Mutations in a minibinder against a DUF1330 domain-containing protein

The target was a DUF1330 domain-containing protein from unclassified Gammaproteobacteria.

Target sequence: MKKIFKFFVMVFALTSGNLFSQQFASTGIEVNFGINSINPVATLNNVTTYMESDDFNSLGISAGLYQVNTNGSDSTTHSIAFYYSDTEELQKAYDVSLTSPAVATLLMNSAKNGTTNTNESTYINTREKITPEDVAKNTTFYIWRIKTADVPRYLKDWDKLISEIENNGTAADSYGLKVTFAGGIKDEDLFVWAGYESQKQMMDQLAIFNASQSSVDFNRKISSYTETVSTEIWSQINLWNGEAYTE

Starting binder sequence: MSFFDFDLSGDSDENREKKIELLEAAVEIIKEFKGKMELRQLIRILASDYGDGVDPTPEFIEQLIELFEELQ

The two are predicted to dock like this:
């Protein structure tokens, strides 16, 4: 495990030039738990109770609850995301969770409420643009889950796309890309996202972006070595300790 | 801890029966792992296989954790 994680860090350093000199500004590890919930109010209450517990707050990390509004035939209704700045934070959270009464309560209430796990994933947060203002206002997300034979090539092509759309003013206010370390949905190598203030803004801006020459050229270039395996719309229900996320 | 000592007096008959079934399973599972089990591992199994119909009040969770610690 540690050798594999060190390898991924070395790959990012080779592909991003100055990434390590910037000390991973906002770059980290994200662990997501996809669930199917038949009682969304009970799910919100259960998750909130956990996020307000001493066991969670002792970790000093940010976490979010998201409603999965649109994901095709997949049964996932919500995602719970935990954001870690490094592997030491991840290990601390893992160790605490093994004996945590708050985790025990979360899991038992999940069962009482008819909640089931649909997927779990660990991602390396590899590219991200988001400001504290964006965290507060951009609560609607469009997501591409991508299968690719060549992650380093995708990153280079994606970086070029981002440079073009930043220069021509068609980039979303917040966006990012995570590389799957483990789990996810079937065949998910990348989780790519864009954040918006609303469903309307998302649809309006994506229509402009999808019609742009930059997006057409990008999609043509990647089509030989990638496949989009899912597109999804998520809404942020809450974000706990959001200031820890932007550090 | 014995199941006779658990405070189940506030439960419906159905919820009480489900809690007893869950506690019996917990004892069997803890013994099967020969004392090398973390609380979360036990809870995941119990929630998955025995959690339907159980109202996990804070008092019940505390008592379950005490049972786990006593038998480990």
């Amino acid at each position: 495990m540690k050798k594999i994680f060190k390898f991924f860090v070395m790959v990012f350093a080779l592909t991003s030039g100055n990434l390590f000199s910037q000390q991973f500004a906002s770059t980290g590890i994200e662990v997501n738990f996809g669930i199917n919930s038949i009682n969304p109010v009970a799910t919100l209450n259960n998750v909130t109770t956990y996020m307000e517990s001493d066991d969670f707050n002792s970790l000093g990390i940010s976490a979010g609850l998201y409603q999965v509004n649109t994901n095709g035939s997949d049964s996932t209704t919500h995602s719970i995301a935990f954001y870690y700045s490094d592997t030491e934070e991840l290990q601390k959270a893992y160790d605490v969770s093994l004996t945590s009464p708050a985790v025990a309560t979360l899991l038992m209430n999940s069962a009482k409420n008819g909640t089931t796990n649909t997927n779990e994933s660990t991602y390396i947060n590899t590219r991200e643009k988001i400001t504290p203002e964006d965290v507060a206002k951009n609560t609607t997300f469009y997501i591409w889950r991508i299968k690719t034979a060549d992650v380093p090539r995708y990153l280079k092509d994606w970086d070029k796309l981002i440079s073009e759309i930043e220069n021509n003013g068609t980039a979303a206010d917040s966006y990012g890309l995570k590389v799957t370390f483990a789990g996810g949905i079937k065949d998910e190598d990348l989780f790519v996202w864009a954040g918006y203030e609303s469903q309307k803004q998302m649809m309006d801006q994506l229509a402009i972006f999808n019609a742009s020459q930059s997006s057409v050229d990008f999609n043509r270039k990647i089509s030989s070595y990638t496949e989009t395996v899912s597109t999804e719309i998520w809404s942020q229900i809450n974000l706990w300790n959001g200031e820890a996320y932007t550090e | 801890m014995s199941f006779f000592d658990f405070d189940l007096s506030g439960d419906s008959d159905e919820n009480r029966e489900k809690k007893i079934e869950l506690l019996e399973a917990a004892v069997e599972i803890i013994k099967e792992f020969k004392g090398k089990m973390e609380l979360r591992q036990l809870i995941r199994i119990l929630a998955s296989d025995y959690g339907d119909g159980v109202d996990p009040t804070p008092e019940f969770i505390e008592q379950l954790i005490e049972l786990f610690e006593e038998l480990q």

Every structure and every effect on binding described here was predicted by computation, and none was measured.

1. The first design carried P56D, and there was reason to expect weaker binding than with the starting binder, which served as the baseline. Pro56, in a binder loop, had rested against Met108, Asn109 and Lys112 on a target helix. With aspartate there, the binder could not be placed reliably on the target. Although a carboxylate can pair with lysine, its charge was probably costly so close to the nonpolar methionine. The mutation was not kept.

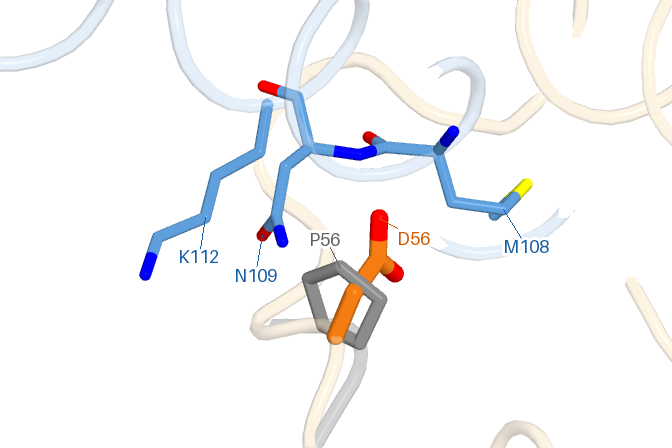
P56D laid onto the baseline pose beside target Met108, Asn109 and Lys112, with the old side chain gray, the new one orange and the target residues blue. Only one of the repeated predictions is pictured each time, with dashes for its possible hydrogen bonds; only those that persist from model to model count as bonds in the text.

2. Once R40H was made, the predicted interaction with the target was undermined. Arg40, in the binder's second helix, had hydrogen-bonded to target Ser97, lain against Ser97, Leu98 and Val103, and shared a backbone hydrogen bond with Leu98. The histidine design gave no dependable bound structure. A short ring probably could not replace both the long aliphatic stem and the hydrogen-bonding tip of arginine, and Arg40 stayed.

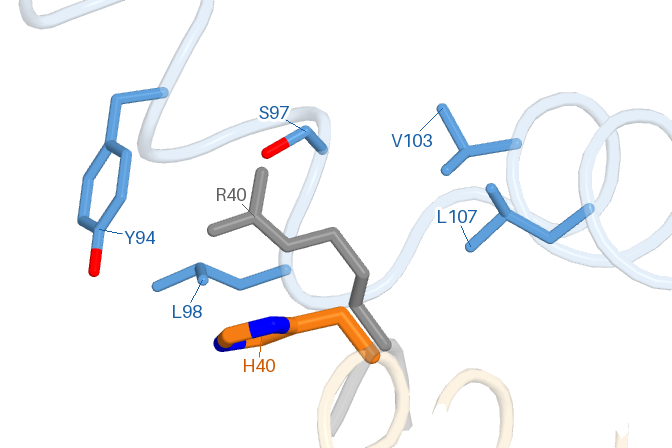
R40H with target Tyr94, Ser97, Leu98, Val103 and Leu107.

3. The modelled complex with the binder bearing R16K, E38K and L39A was likely looser than with the baseline. Arg16, in the first helix, had made no consistent contact, whereas loop residue Glu38 had leaned on target Leu98. Leu39, in the second helix, had touched target Thr99 and formed a backbone hydrogen bond with Leu98. The new design's position was uncertain. Trimming leucine to alanine may have removed useful packing, but the three effects could not be separated, and all three mutations were dropped.

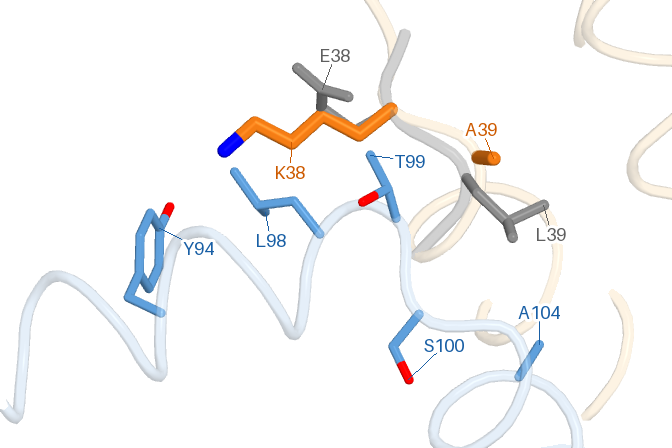
L39A and E38K laid onto the baseline pose near target Leu98, Thr99 and Ala104.

4. Predicted binding with D55L worsened. In the binder loop, Asp55 had formed a salt bridge with target Lys112, and the leucine design found no well-defined binding mode. Leucine has a similar branched shape but no charge, which suggests that the pairing with lysine was what made aspartate useful. The baseline was unchanged.

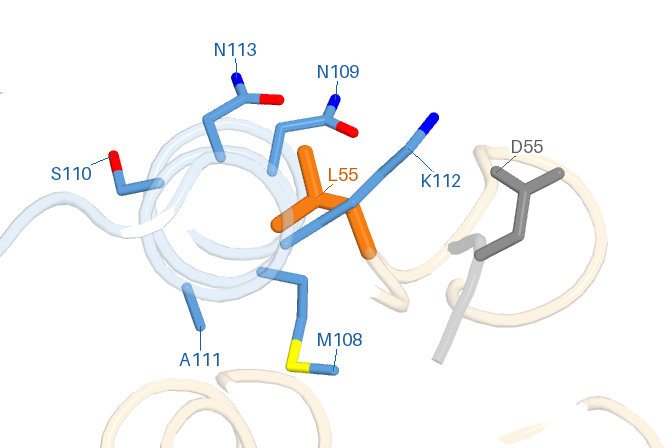
D55L laid onto the baseline pose beside the target stretch from Met108 to Asn113, including Lys112.

5. When E38N, A47E and P58K were applied, contact with the target was expected to weaken. Binder Glu38 had lain against target Leu98, and Ala47, in the second helix, against target Met108. Pro58, in the third helix, had no lasting contact. No trustworthy complex emerged for this design. A long, charged glutamate plausibly fitted poorly where a methyl group had met methionine, although the other mutations may have contributed. None was carried forward.

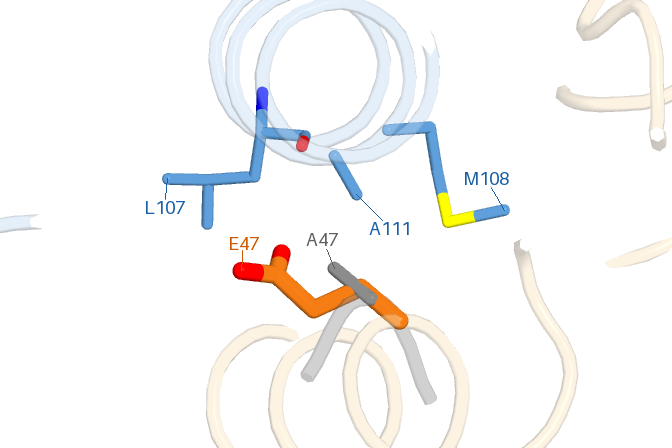
A47E with target Leu107, Met108 and Ala111.

6. There was reason to expect that V54M made binding weaker. Val54, in the binder loop, had only grazed target Met108 and Lys112, and with methionine the bound arrangement became uncertain. Such light contacts did not explain the loss, although the branched valine may have helped to shape the loop. Valine was retained.

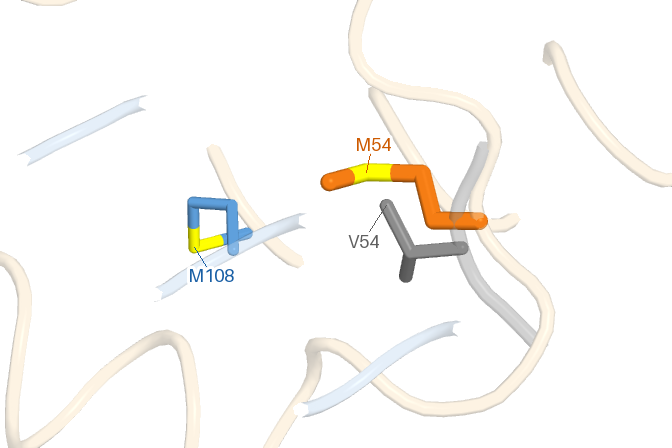
V54M with target Met108.

7. Once D5N, E38N and A47K were made, the computed interaction was weakened. Asp5, in a loop near the binder's amino terminus, had not engaged the target steadily, while Glu38 and Ala47 had met target Leu98 and Met108, respectively. The new contacts could not be assigned reliably. As in design 5, a long, charged residue at position 47 was a plausible cause, but both designs also contained E38N, so the cause remained open. The baseline stood.

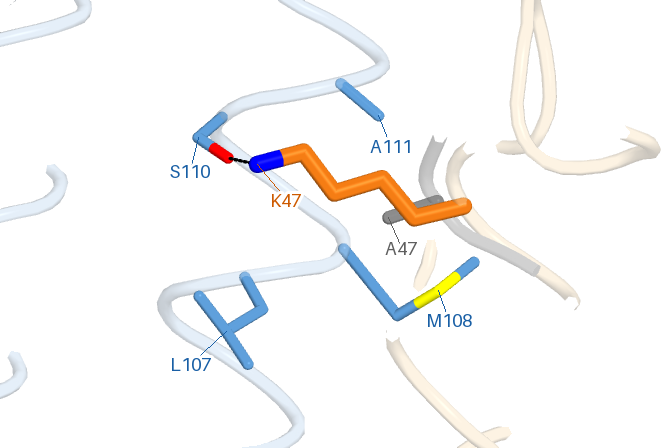
A47K with target Leu107, Met108, Ser110 and Ala111.

8. The complex formed by the target and the binder bearing V54W was predicted to be looser than with the baseline. Tryptophan offered far more nonpolar surface than the valine that had brushed target Met108 and Lys112, yet the design had no settled position on the target. Together with V54M, this suggested that the loop gained nothing from hydrophobic bulk at this site. The mutation was discarded.

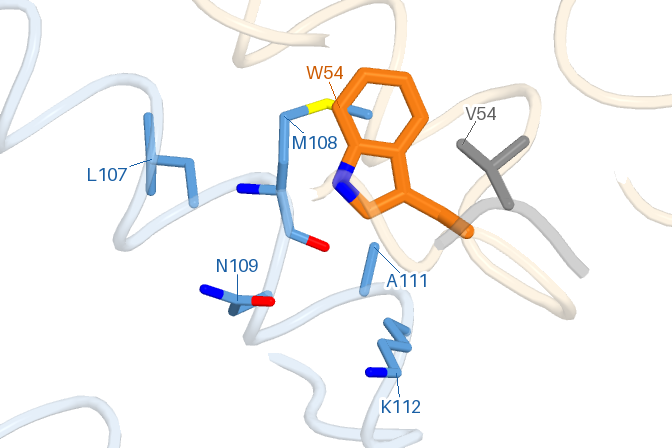
V54W laid onto the baseline pose near target Met108, Ala111 and Lys112.

9. Predicted binding with I43F improved. Ile43, in the binder's second helix, had sat against target Ala104, Leu107 and Met108, and phenylalanine kept the contacts with Ala104 and Met108. Elsewhere, binder Ala47 picked up target Leu107 and binder Ile61 reached target Thr105, while binder Pro56 lost its contact with target Asn109. The broad aromatic ring probably covered this nonpolar patch better and adjusted how the neighboring residues were seated. This design became the baseline.

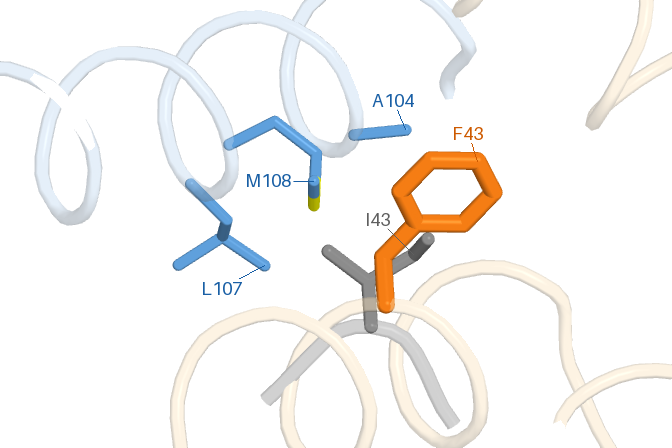
I43F with target Ala104, Leu107 and Met108.

10. When I61K was applied to the new baseline, contact with the target was expected to weaken greatly. Ile61, in the binder's third helix, had rested on target Thr105, and the lysine design could not be positioned with any certainty. The likely explanation was that a compact hydrophobic side chain had given way to a charge that was costly to bury. Ile61 was kept.

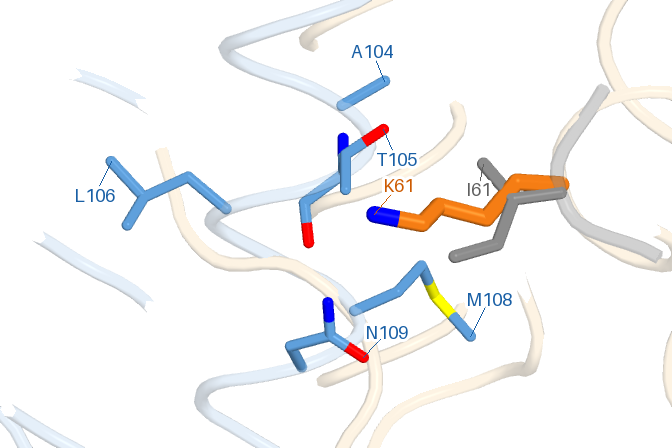
I61K laid onto the baseline pose near target Ala104, Thr105 and Met108.

11. There was reason to expect that L39A, D55K and P56V together made binding much weaker. In the baseline, binder Leu39 had engaged target Leu98 through its backbone and lain against Thr99. Binder Asp55 had paired with target Lys112, and binder Pro56 had touched Met108 and Lys112. No reliable complex was obtained. Reversing the charge at position 55 probably turned attraction into repulsion, and alanine offered less packing than leucine, but the result did not establish the effect of any one mutation. The set was rejected.

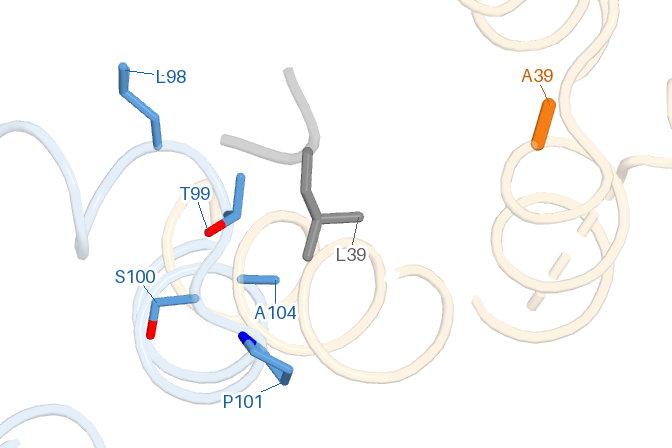
L39A laid onto the baseline pose near target Leu98, Thr99, Pro101 and Ala104.

12. Once P56V was made alone, the predicted interaction was strengthened. Binder Pro56 had lain against target Met108 and Lys112. Val56 stayed against Lys112 and added a hydrogen bond to it through the binder backbone, while binder Gly53 gained a backbone hydrogen bond with target Ala111. Removing the proline ring may have let the loop settle against the target helix, with valine preserving the nonpolar character that aspartate had lacked. The loss in design 11 therefore probably came from L39A, D55K or both. P56V joined I43F in the baseline.

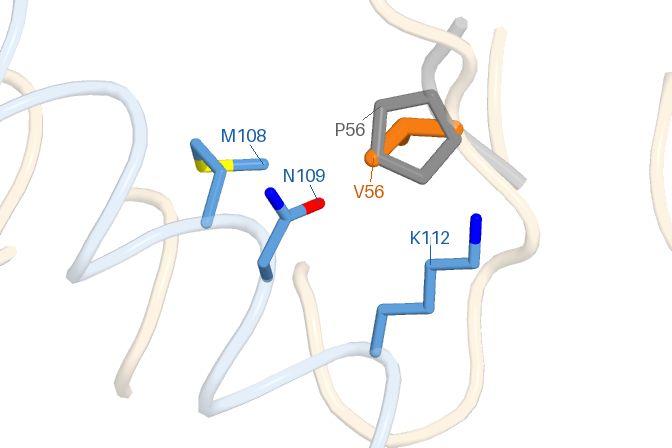
P56V with target Met108, Asn109 and Lys112.

13. The modelled complex with the binder bearing V54D was likely much looser than with the baseline. Binder Val54 had made only glancing contact with target Lys112, and despite that nearby positive charge, the aspartate design had no clear binding mode. Methionine, tryptophan and aspartate had now all fared worse than valine. The contacts did not show why, but a role for valine in the loop's conformation would fit all three results. Val54 remained.

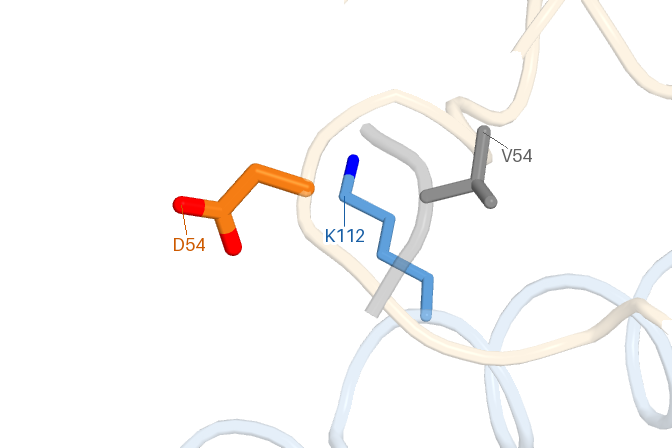
V54D laid onto the baseline pose beside target Lys112.

14. Computed binding with A47L worsened sharply. Binder Ala47 had sat against target Leu107, and with leucine in its place the complex was poorly defined. Leucine matched the nonpolar chemistry of this surface, so size was the likelier problem: the binder and target helices may have approached too closely to admit it. Crowding would also fit the earlier designs with glutamate or lysine here. The mutation was dropped.

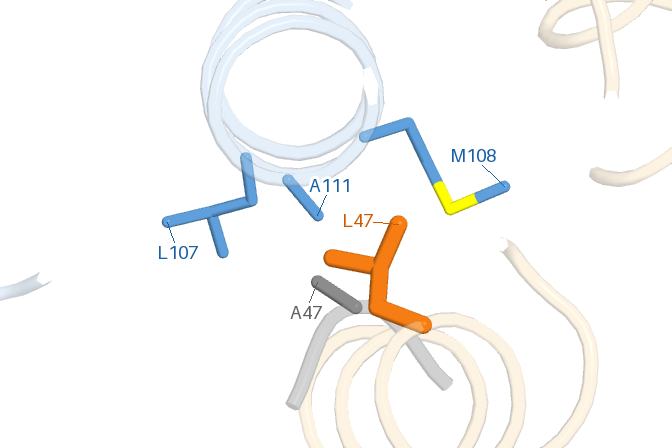
A47L with target Leu107, Met108 and Ala111.

15. When I65V was applied, contact with the target was expected to weaken substantially. Val65, in the binder's third helix, still met target Pro101, as isoleucine had. The losses lay elsewhere: binder Leu39 no longer touched target Ala104, and the hydrogen bonds from the backbones of binder Gly53 and Val56 to target Ala111 and Lys112 disappeared. The extra carbon of isoleucine may have held the binder at an angle that allowed these other contacts to form. Ile65 was retained.

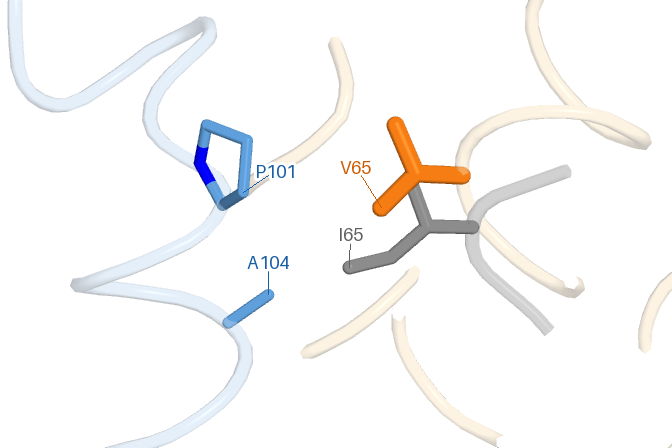
I65V with target Pro101 and Ala104.

16. There was reason to expect that R44E, A47S and D52K together made binding stronger. In the second helix, Ser47 lay against target Leu107 and Met108, where the baseline alanine had met only Leu107. Binder Arg44 had paired with target Glu120 in the starting design, but in this baseline it merely brushed Leu107, as did Glu44. In the loop, Asp52 had skimmed target Ala111 and Gly114, and Lys52 skimmed Ala111 and Thr116. Serine may have filled a narrow gap, and the charge reversals may have altered the local electrostatics, but no mutation could be credited alone. All three were kept.

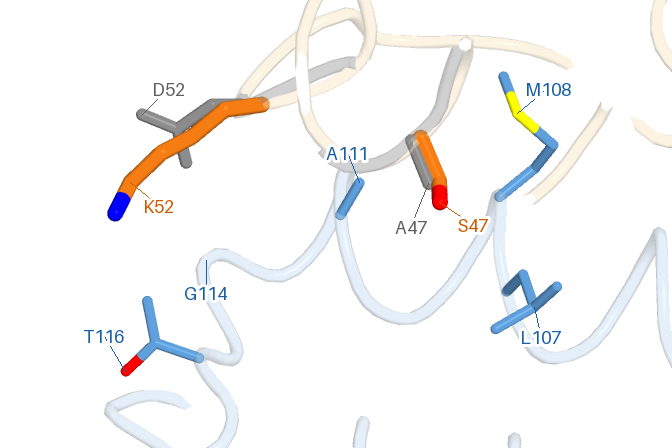
A47S and D52K with target Leu107, Met108, Ala111, Gly114 and Thr116.

The best design overall was design 16, which carried I43F, R44E, A47S, D52K and P56V. It was predicted to bind far better than the starting binder, and its interface was modelled with confidence.

Final binder sequence: MSFFDFDLSGDSDENREKKIELLEAAVEIIKEFKGKMELRQLFEILSSDYGKGVDVTPEFIEQLIELFEELQ

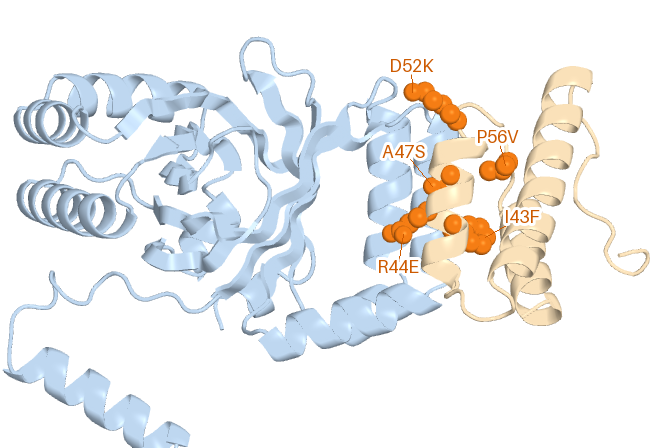
The whole final complex, with the target pale blue, the binder pale orange and the side chains that differ from the start shown as orange spheres.

The predictions favored a binder that covered the target's largely nonpolar helical surface from Leu98 to Met108. At its center, they preferred an aromatic phenylalanine at binder position 43, against target Ala104 and Met108, and a small residue such as alanine or serine at position 47. Aliphatic side chains surrounded this center, with binder Leu39 on target Thr99, Pro101 and Ala104, Leu22 on Met108, Ile61 on Thr105 and Met108, and Ile65 on Pro101 and Ala104.

The favored designs also held both ends of this surface with polar contacts. At one end, binder Arg40 hydrogen-bonded to target Ser97, and the backbones of binder residues 39 and 40 bonded to target Leu98. At the other, a loop containing Val54, Asp55 and Val56 used the backbone at positions 53 and 56 to engage target Ala111 and Lys112. The predictions disfavored histidine at binder position 40, bulk at 47, every tested replacement at 54, loss of the acidic side chain at 55, aspartate at 56, lysine at 61, and even the small step from isoleucine to valine at 65.